The starting design was a 66-residue minibinder, two helices joined by a loop, lying against a helical surface of a pyrophosphorylase from Propionibacterium australiense. All structures and binding outcomes here were computed rather than measured.

Target sequence, possibly a single domain: MNSINQIRSTTNGGLSNELTELKTCGETLCDKNNWDGPLADKFRSDTWPATRTALDQMVEKLNELQQQTSQIQQAIMSAGGSTA

Starting binder: STREAAEEPLRKVLKVMSLLAASGIKSSAATNLMRNLINLRDLLIEIIPEQREKEAAEAGGGGPNN

Modelled complex:
Amino acid sequence: MNSINQIRSTTNGGLSNELTELKTCGETLCDKNNWDGPLADKFRSDTWPATRTALDQMVEKLNELQQQTSQIQQAIMSAGGSTA
Amino acid sequence: STREAAEEPLRKVLKVMSLLAASGIKSSAATNLMRNLINLRDLLIEIIPEQREKEAAEAGGGGPNN
Repeated sequence: MNSINQIRSTTNGGLSNELTELKTCGETLCDKNNWDGPLADKFRSDTWPATRTALDQMVEKLNELQQQTSQIQQAIMSAGGSTA
Repeated sequence: STREAAEEPLRKVLKVMSLLAASGIKSSAATNLMRNLINLRDLLIEIIPEQREKEAAEAGGGGPNN
């Protein structure tokens, strides 16, 4: 059960939060008022859209993993043996 | 500033890459995200030297040897 708790902790606190914060940072960097030039054009047109899609897909995966972890935790509690 | 605007995302990319690797999640979503973060990291690293050269040119008015 340690691996399940480790996955749940990662999805609930650290990784999911950082994914969301990174999305905010990237959207801010897409603003031409903050960054302009040939690298900024590549970022806005290519690198960031691909990364944003991957971030969104990873958030969805984390939601799926958290749901599976919660189902396993519930089954453990229903078996009458919450581990101390 | 442009340099400051890029440093925060770079720091976040490195943090996310560390957490993603530590998570042990083995899925196509995790693999695809890591690949995209590596590309983003490399792009952001290129910003810092480019901006530093611009700042030096503006501050120096004629380059480092003038």

The binder's first helix set Val13 and Val16 against target Leu22, while its Lys12 formed salt bridges with target Glu18 and Glu21. Around the turn, binder Leu20, Ile25, Ala29, Ala30 and Leu33 gathered about target Met58. The second helix continued past the target's aromatic residues, placing Leu40 and Leu43 on target Phe43, and Ile47 on target Trp35. This design was the current lead until a variant surpassed it.

The first variant combined K12N, at the lysine paired with both target glutamates, with L20Y and A30Y, both against target Met58. It was a far poorer predicted binder, with no reliable bound arrangement. Two tyrosines may have crowded the methionine, and asparagine lacks the charge for salt bridges.

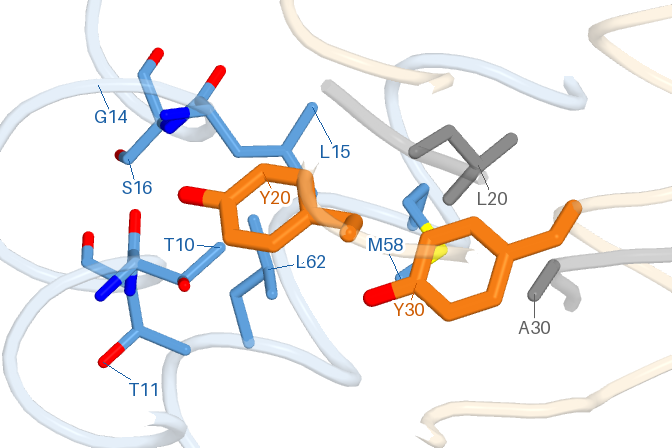
L20Y and A30Y laid onto the starting pose near target Leu15, Met58 and Leu62, with old side chains gray, new ones orange and target residues blue. In every panel, a dashed line is a polar contact in that particular model; some don't hold up in repeat predictions, and the text doesn't count them.

E8N changed a glutamate touching target Cys25, and L19A shortened a leucine resting on target Leu15 and Glu18. The pair was predicted to be tolerated but offered no gain and was not kept. Binder Asn8 had no lasting contact, and Ala19 only grazed target Leu15, suggesting that neither original side chain contributed much.

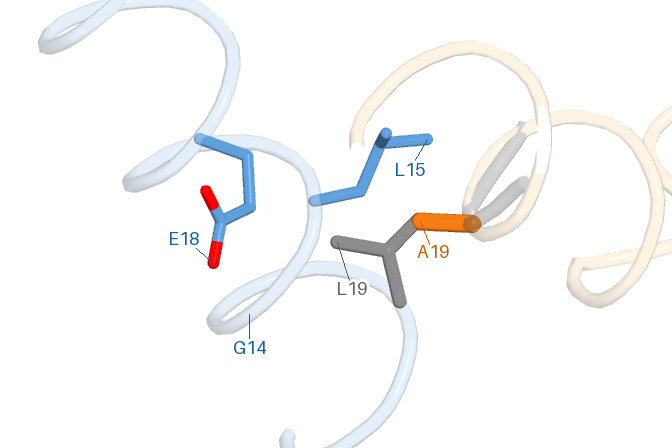
L19A beside target Gly14, Leu15 and Glu18.

Next came A30T, against target Met58, and N32D, at an asparagine that brushed target Ala54 and Gln57. Predicted binding was essentially unchanged, so the starting design stayed. Both new side chains lightly touched the same neighbors. Threonine was apparently small enough to fit beside the methionine.

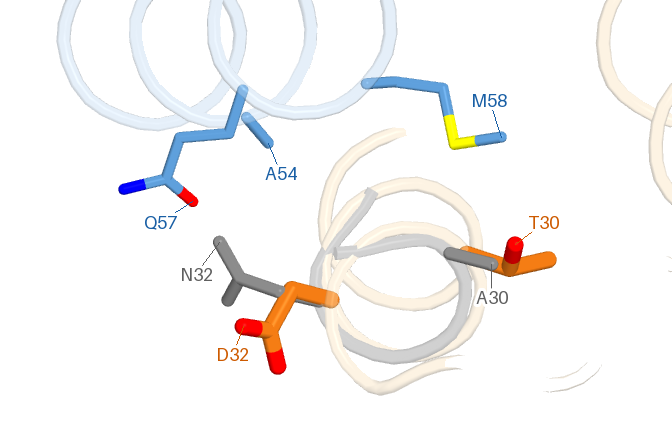
N32D and A30T near target Ala54, Gln57 and Met58.

P9W replaced a proline lying on target Cys25 and Leu29, while N36D altered an asparagine against target Ala50, Thr51 and Ala54. The variant was neither a better nor a poorer predicted binder and was set aside. The tryptophan reached target Phe43 and Trp48 and hydrogen-bonded to the backbone of target Leu22. However, binder Asp36 lost target Ala54, and binder Lys12 lost its salt bridge to target Glu18, so gains and losses may have canceled.

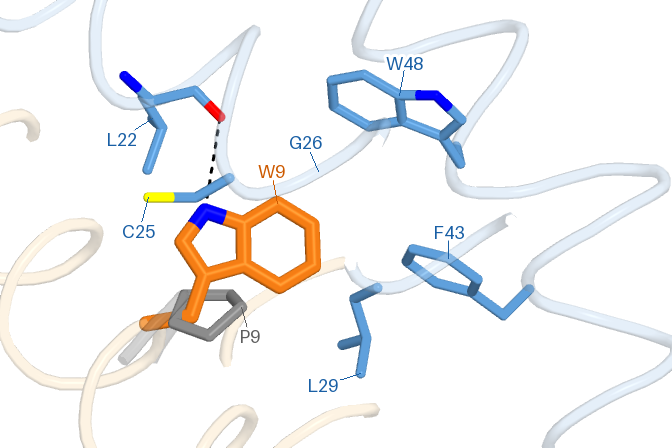
P9W among target Leu22, Cys25, Leu29, Phe43 and Trp48.

V13A, K15R and A29H changed residues touching target Leu22, Glu18 and Met58, respectively. Together they were predicted to be advantageous, and this variant became the current lead. Binder Ala13 still met target Leu22, Arg15 added a salt bridge to target Glu18, and His29 lay against target Gln57 and Lys61. Arginine's broad charged tip pairs well with a carboxylate, a plausible source of the gain, though no mutation was tested alone.

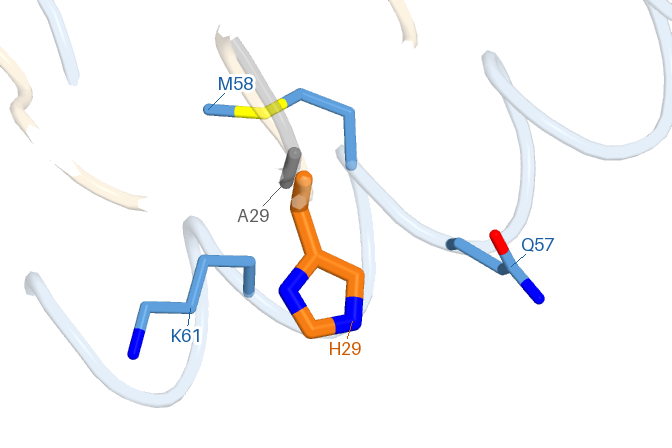
A29H with target Gln57, Met58 and Lys61.

On that background, A30W enlarged the alanine against target Met58, and N39S trimmed an asparagine that skimmed target Thr47. The combination was predicted to be severely damaging, and the binder could not be placed with confidence. The likeliest reading was that position 30 had room for alanine or threonine but not for an aromatic ring.

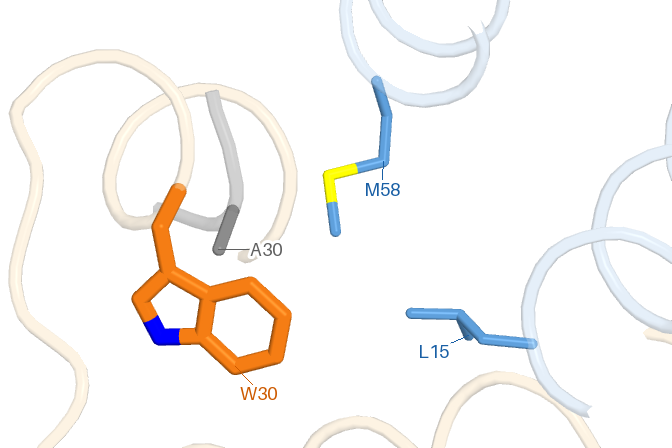
A30W next to target Leu15 and Met58.

Another variant carried L33M, L40Y and K54L. Binder Leu33 had touched target Ala54, Leu55 and Met58, Leu40 had sat by target Phe43 and Thr47, and Lys54 had no consistent partner. This was a much poorer predicted binder, without a dependable docking position. Tyrosine may have been too bulky or polar for the leucine's place, although the other mutations could have contributed.

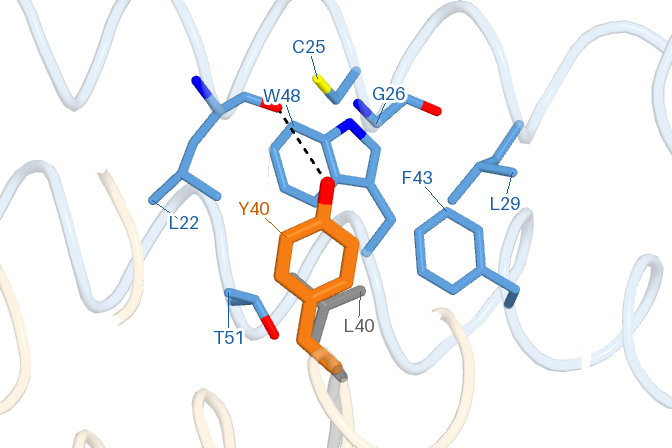
L40Y among target Leu22, Leu29, Phe43, Trp48 and Thr51.

R15Y replaced the arginine paired with target Glu18, H29T the histidine on target Gln57 and Lys61, and L44Q a leucine grazing target Leu29 and Phe43. The predicted damage was large. Binder Tyr15 still touched target Glu18 but without a salt bridge, Thr29 added target Met58, and Gln44 made no steady contact. Losing the charge pair probably mattered, and extra packing elsewhere did not compensate.

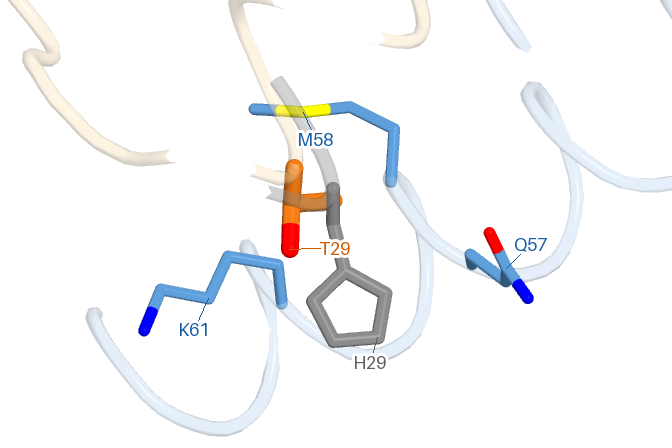
H29T beside target Gln57, Met58 and Lys61.

R15A revisited that partner of target Glu18, alongside E50D at a glutamate that just reached target Leu39. A far poorer predicted binder resulted, with no convincing bound structure. Because binder Glu50 had made so little contact, removal of the arginine was the stronger suspect.

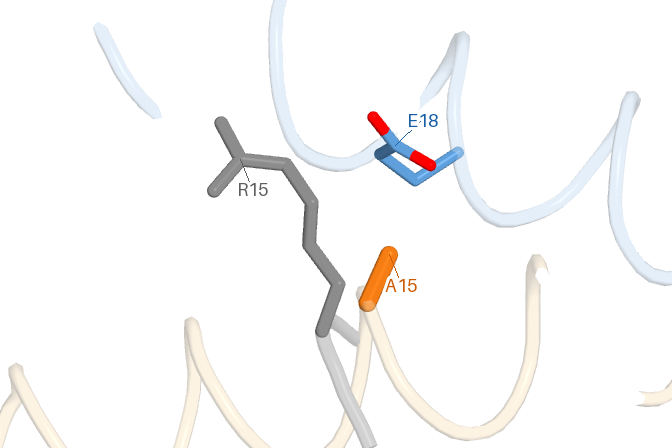
R15A laid onto the current lead's pose, beside target Glu18.

P9V swapped the proline on target Cys25, and T31R changed a threonine with no regular target contact. This pair gave a better predicted binder and was carried forward. Binder Val9 touched target Cys25 and Leu29, binder Ala5 also met that leucine, and Arg31 stayed out of the interface. Valine plausibly suited this nonpolar patch while restoring a backbone hydrogen-bond donor that proline lacks, but an indirect effect of the arginine remained possible.

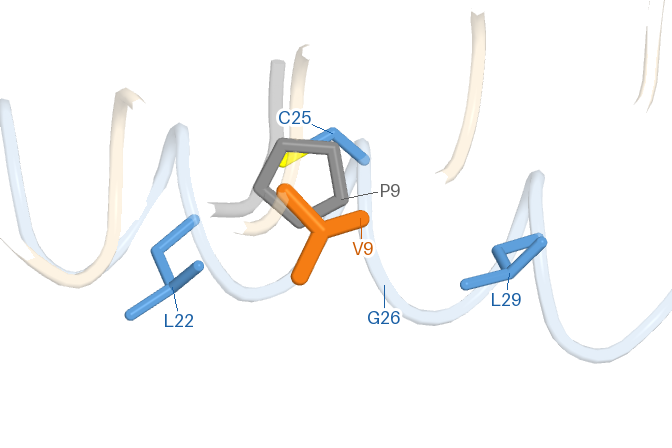
P9V near target Leu22, Cys25, Gly26 and Leu29.

R15A was then paired with L40R, changing both the arginine on target Glu18 and the leucine on target Phe43 and Thr47. These mutations were predicted to be highly damaging, and no trustworthy complex emerged. Besides deleting a salt bridge, they would have put a charge against an aromatic patch, where shedding water was probably costly.

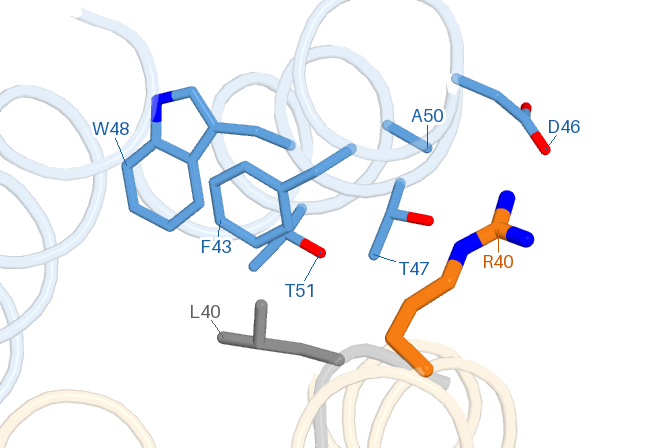
L40R with target Phe43, Asp46, Thr47 and Trp48.

L33W enlarged the leucine against target Ala54, Leu55 and Met58, while Q51L replaced a glutamine on target Trp35. They were predicted to be tolerated, leaving the current lead in place. Binder Trp33 hydrogen-bonded to target Gln57 and reached target Lys61, and Leu51 stayed on target Trp35. Other contacts disappeared, including binder Ile25 on target Met58, so the ring seemed to redistribute packing more than improve it.

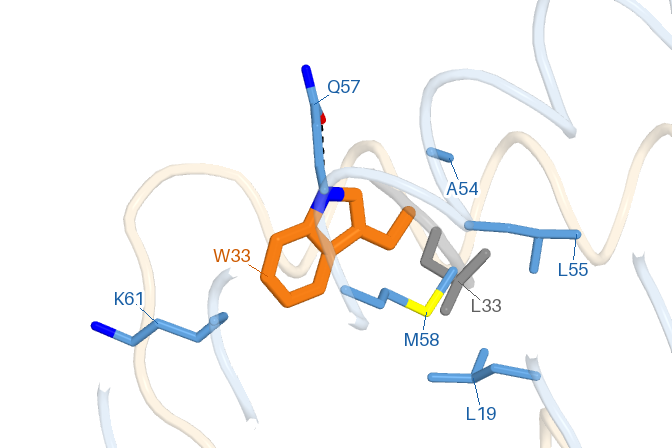
L33W among target Ala54, Leu55, Gln57, Met58 and Lys61.

T2I altered a threonine that hydrogen-bonded to target Asn34 and touched target Trp35. With it came A13V, on target Leu22, and P64E, away from the interface. Predicted binding stayed about level, and none was retained. Binder Ile2 traded the hydrogen bond for packing on target Lys32, Asn34 and Trp35, while Glu64 found no partner. Binder Val13 kept target Leu22, suggesting that either small nonpolar residue would serve there.

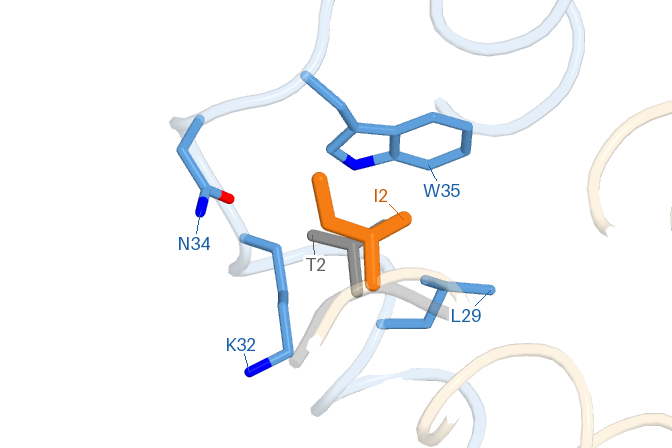
T2I near target Leu29, Lys32, Asn34 and Trp35.

K12R exchanged the lysine bridging target Glu18 and Glu21, and N36V the asparagine on target Ala50, Thr51 and Ala54. The result was a comparable predicted binder that did not displace the current lead. Binder Arg12 kept only the salt bridge to target Glu18, and Val36 lost target Ala54. Preserving the positive charge may have been enough.

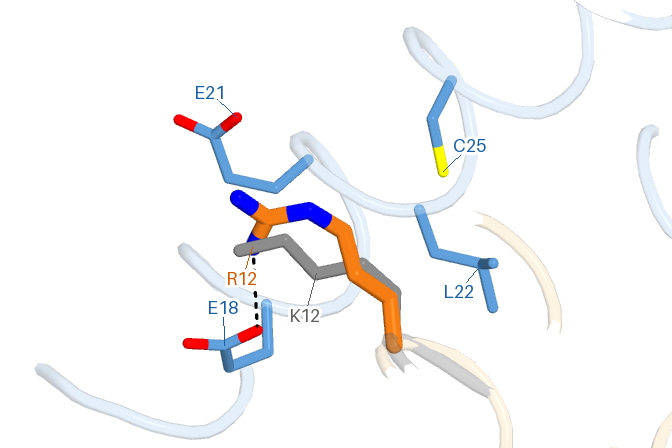
K12R beside target Glu18, Glu21, Leu22 and Cys25.

A5D placed an acid where alanine had touched target Leu29, and H29A returned the histidine on target Gln57 to alanine. The pair was predicted to be advantageous and entered the current lead. Binder Asp5 formed a salt bridge with target Lys32, Ala29 met target Met58 and Lys61, and binder Ser27 also reached that Lys61. Either the charge pair or a closer fit near the loop could explain the gain. The histidine evidently had not been essential.

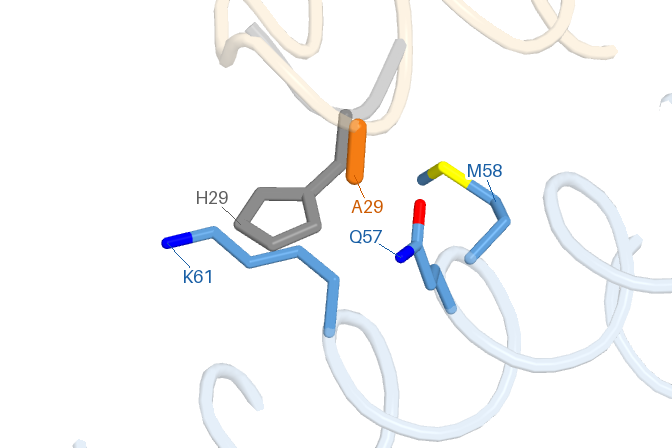
H29A with target Gln57, Met58 and Lys61.

I25K changed the loop isoleucine on target Met58 and Leu65, L43I the leucine on target Lys42, Phe43 and Thr47, and Q51F a glutamine by then only brushing target Trp35. This variant was a poorer predicted binder. Binder Ile43 kept the same partners and Phe51 rested on target Trp35, but Lys25 left both its neighbors for target Leu62. Lost nonpolar cover near the methionine was a likely cause.

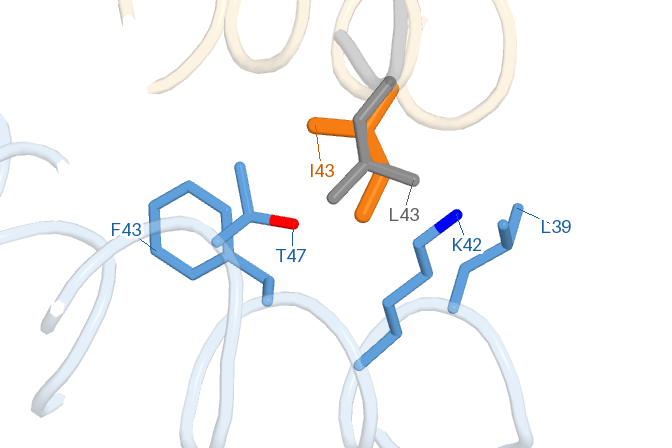
L43I among target Leu39, Lys42, Phe43 and Thr47.

A6M enlarged an alanine on target Leu29, A29I enlarged another on target Met58 and Lys61, and L40A shortened the leucine on target Phe43 and Thr47. The set was predicted to be damaging. Binder Met6 gained target Trp35 and Ile29 gained target Gln57, but Ala40 scarcely reached its neighbors. A gap left by the leucine may have outweighed the added contacts.

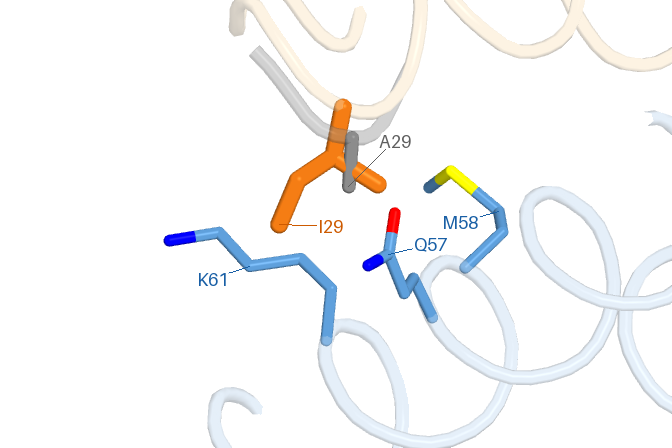
A29I beside target Gln57, Met58 and Lys61.

The best design overall was therefore the one reached with A5D and H29A, a far better predicted binder than the start, with a confidently modelled interface. It carried A5D, P9V, V13A, K15R and T31R, with position 29 back at alanine.

Final binder: STREDAEEVLRKALRVMSLLAASGIKSSAARNLMRNLINLRDLLIEIIPEQREKEAAEAGGGGPNN

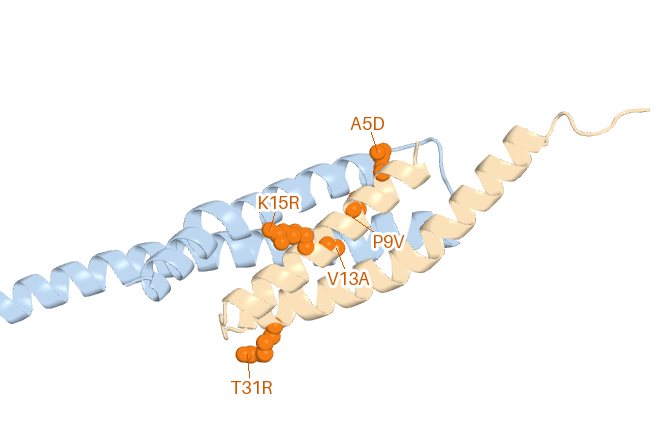
The final complex, with the target pale blue, the binder pale orange and side chains that differ from the start as orange spheres.

For this target, the predictions favored a nonpolar core bordered by complementary charges. On the binder's first helix, that meant lysine or arginine at 12 and arginine at 15 facing the acidic patch of target Glu18 and Glu21, aspartate at 5 facing target Lys32, and modest nonpolar residues at 9, 13 and 16 along target Leu22, Cys25 and Leu29. Further along, they favored binder Leu20, Ile25, Leu33 and a small residue at 30 around target Met58, with binder Leu40, Leu43 and Ile47 covering target Phe43.

The binder changes to avoid were aromatic rings at 30, loss of the positive charge at 15, and tyrosine, arginine or alanine at 40, with weaker evidence against lysine at 25. Positions 8, 19, 32 and 36 appeared more forgiving, and tryptophan at 9 or 33 reached new partners without a predicted benefit. Since mutations always came in groups, these preferences remained inferences, firmest where different variants pointed to the same position.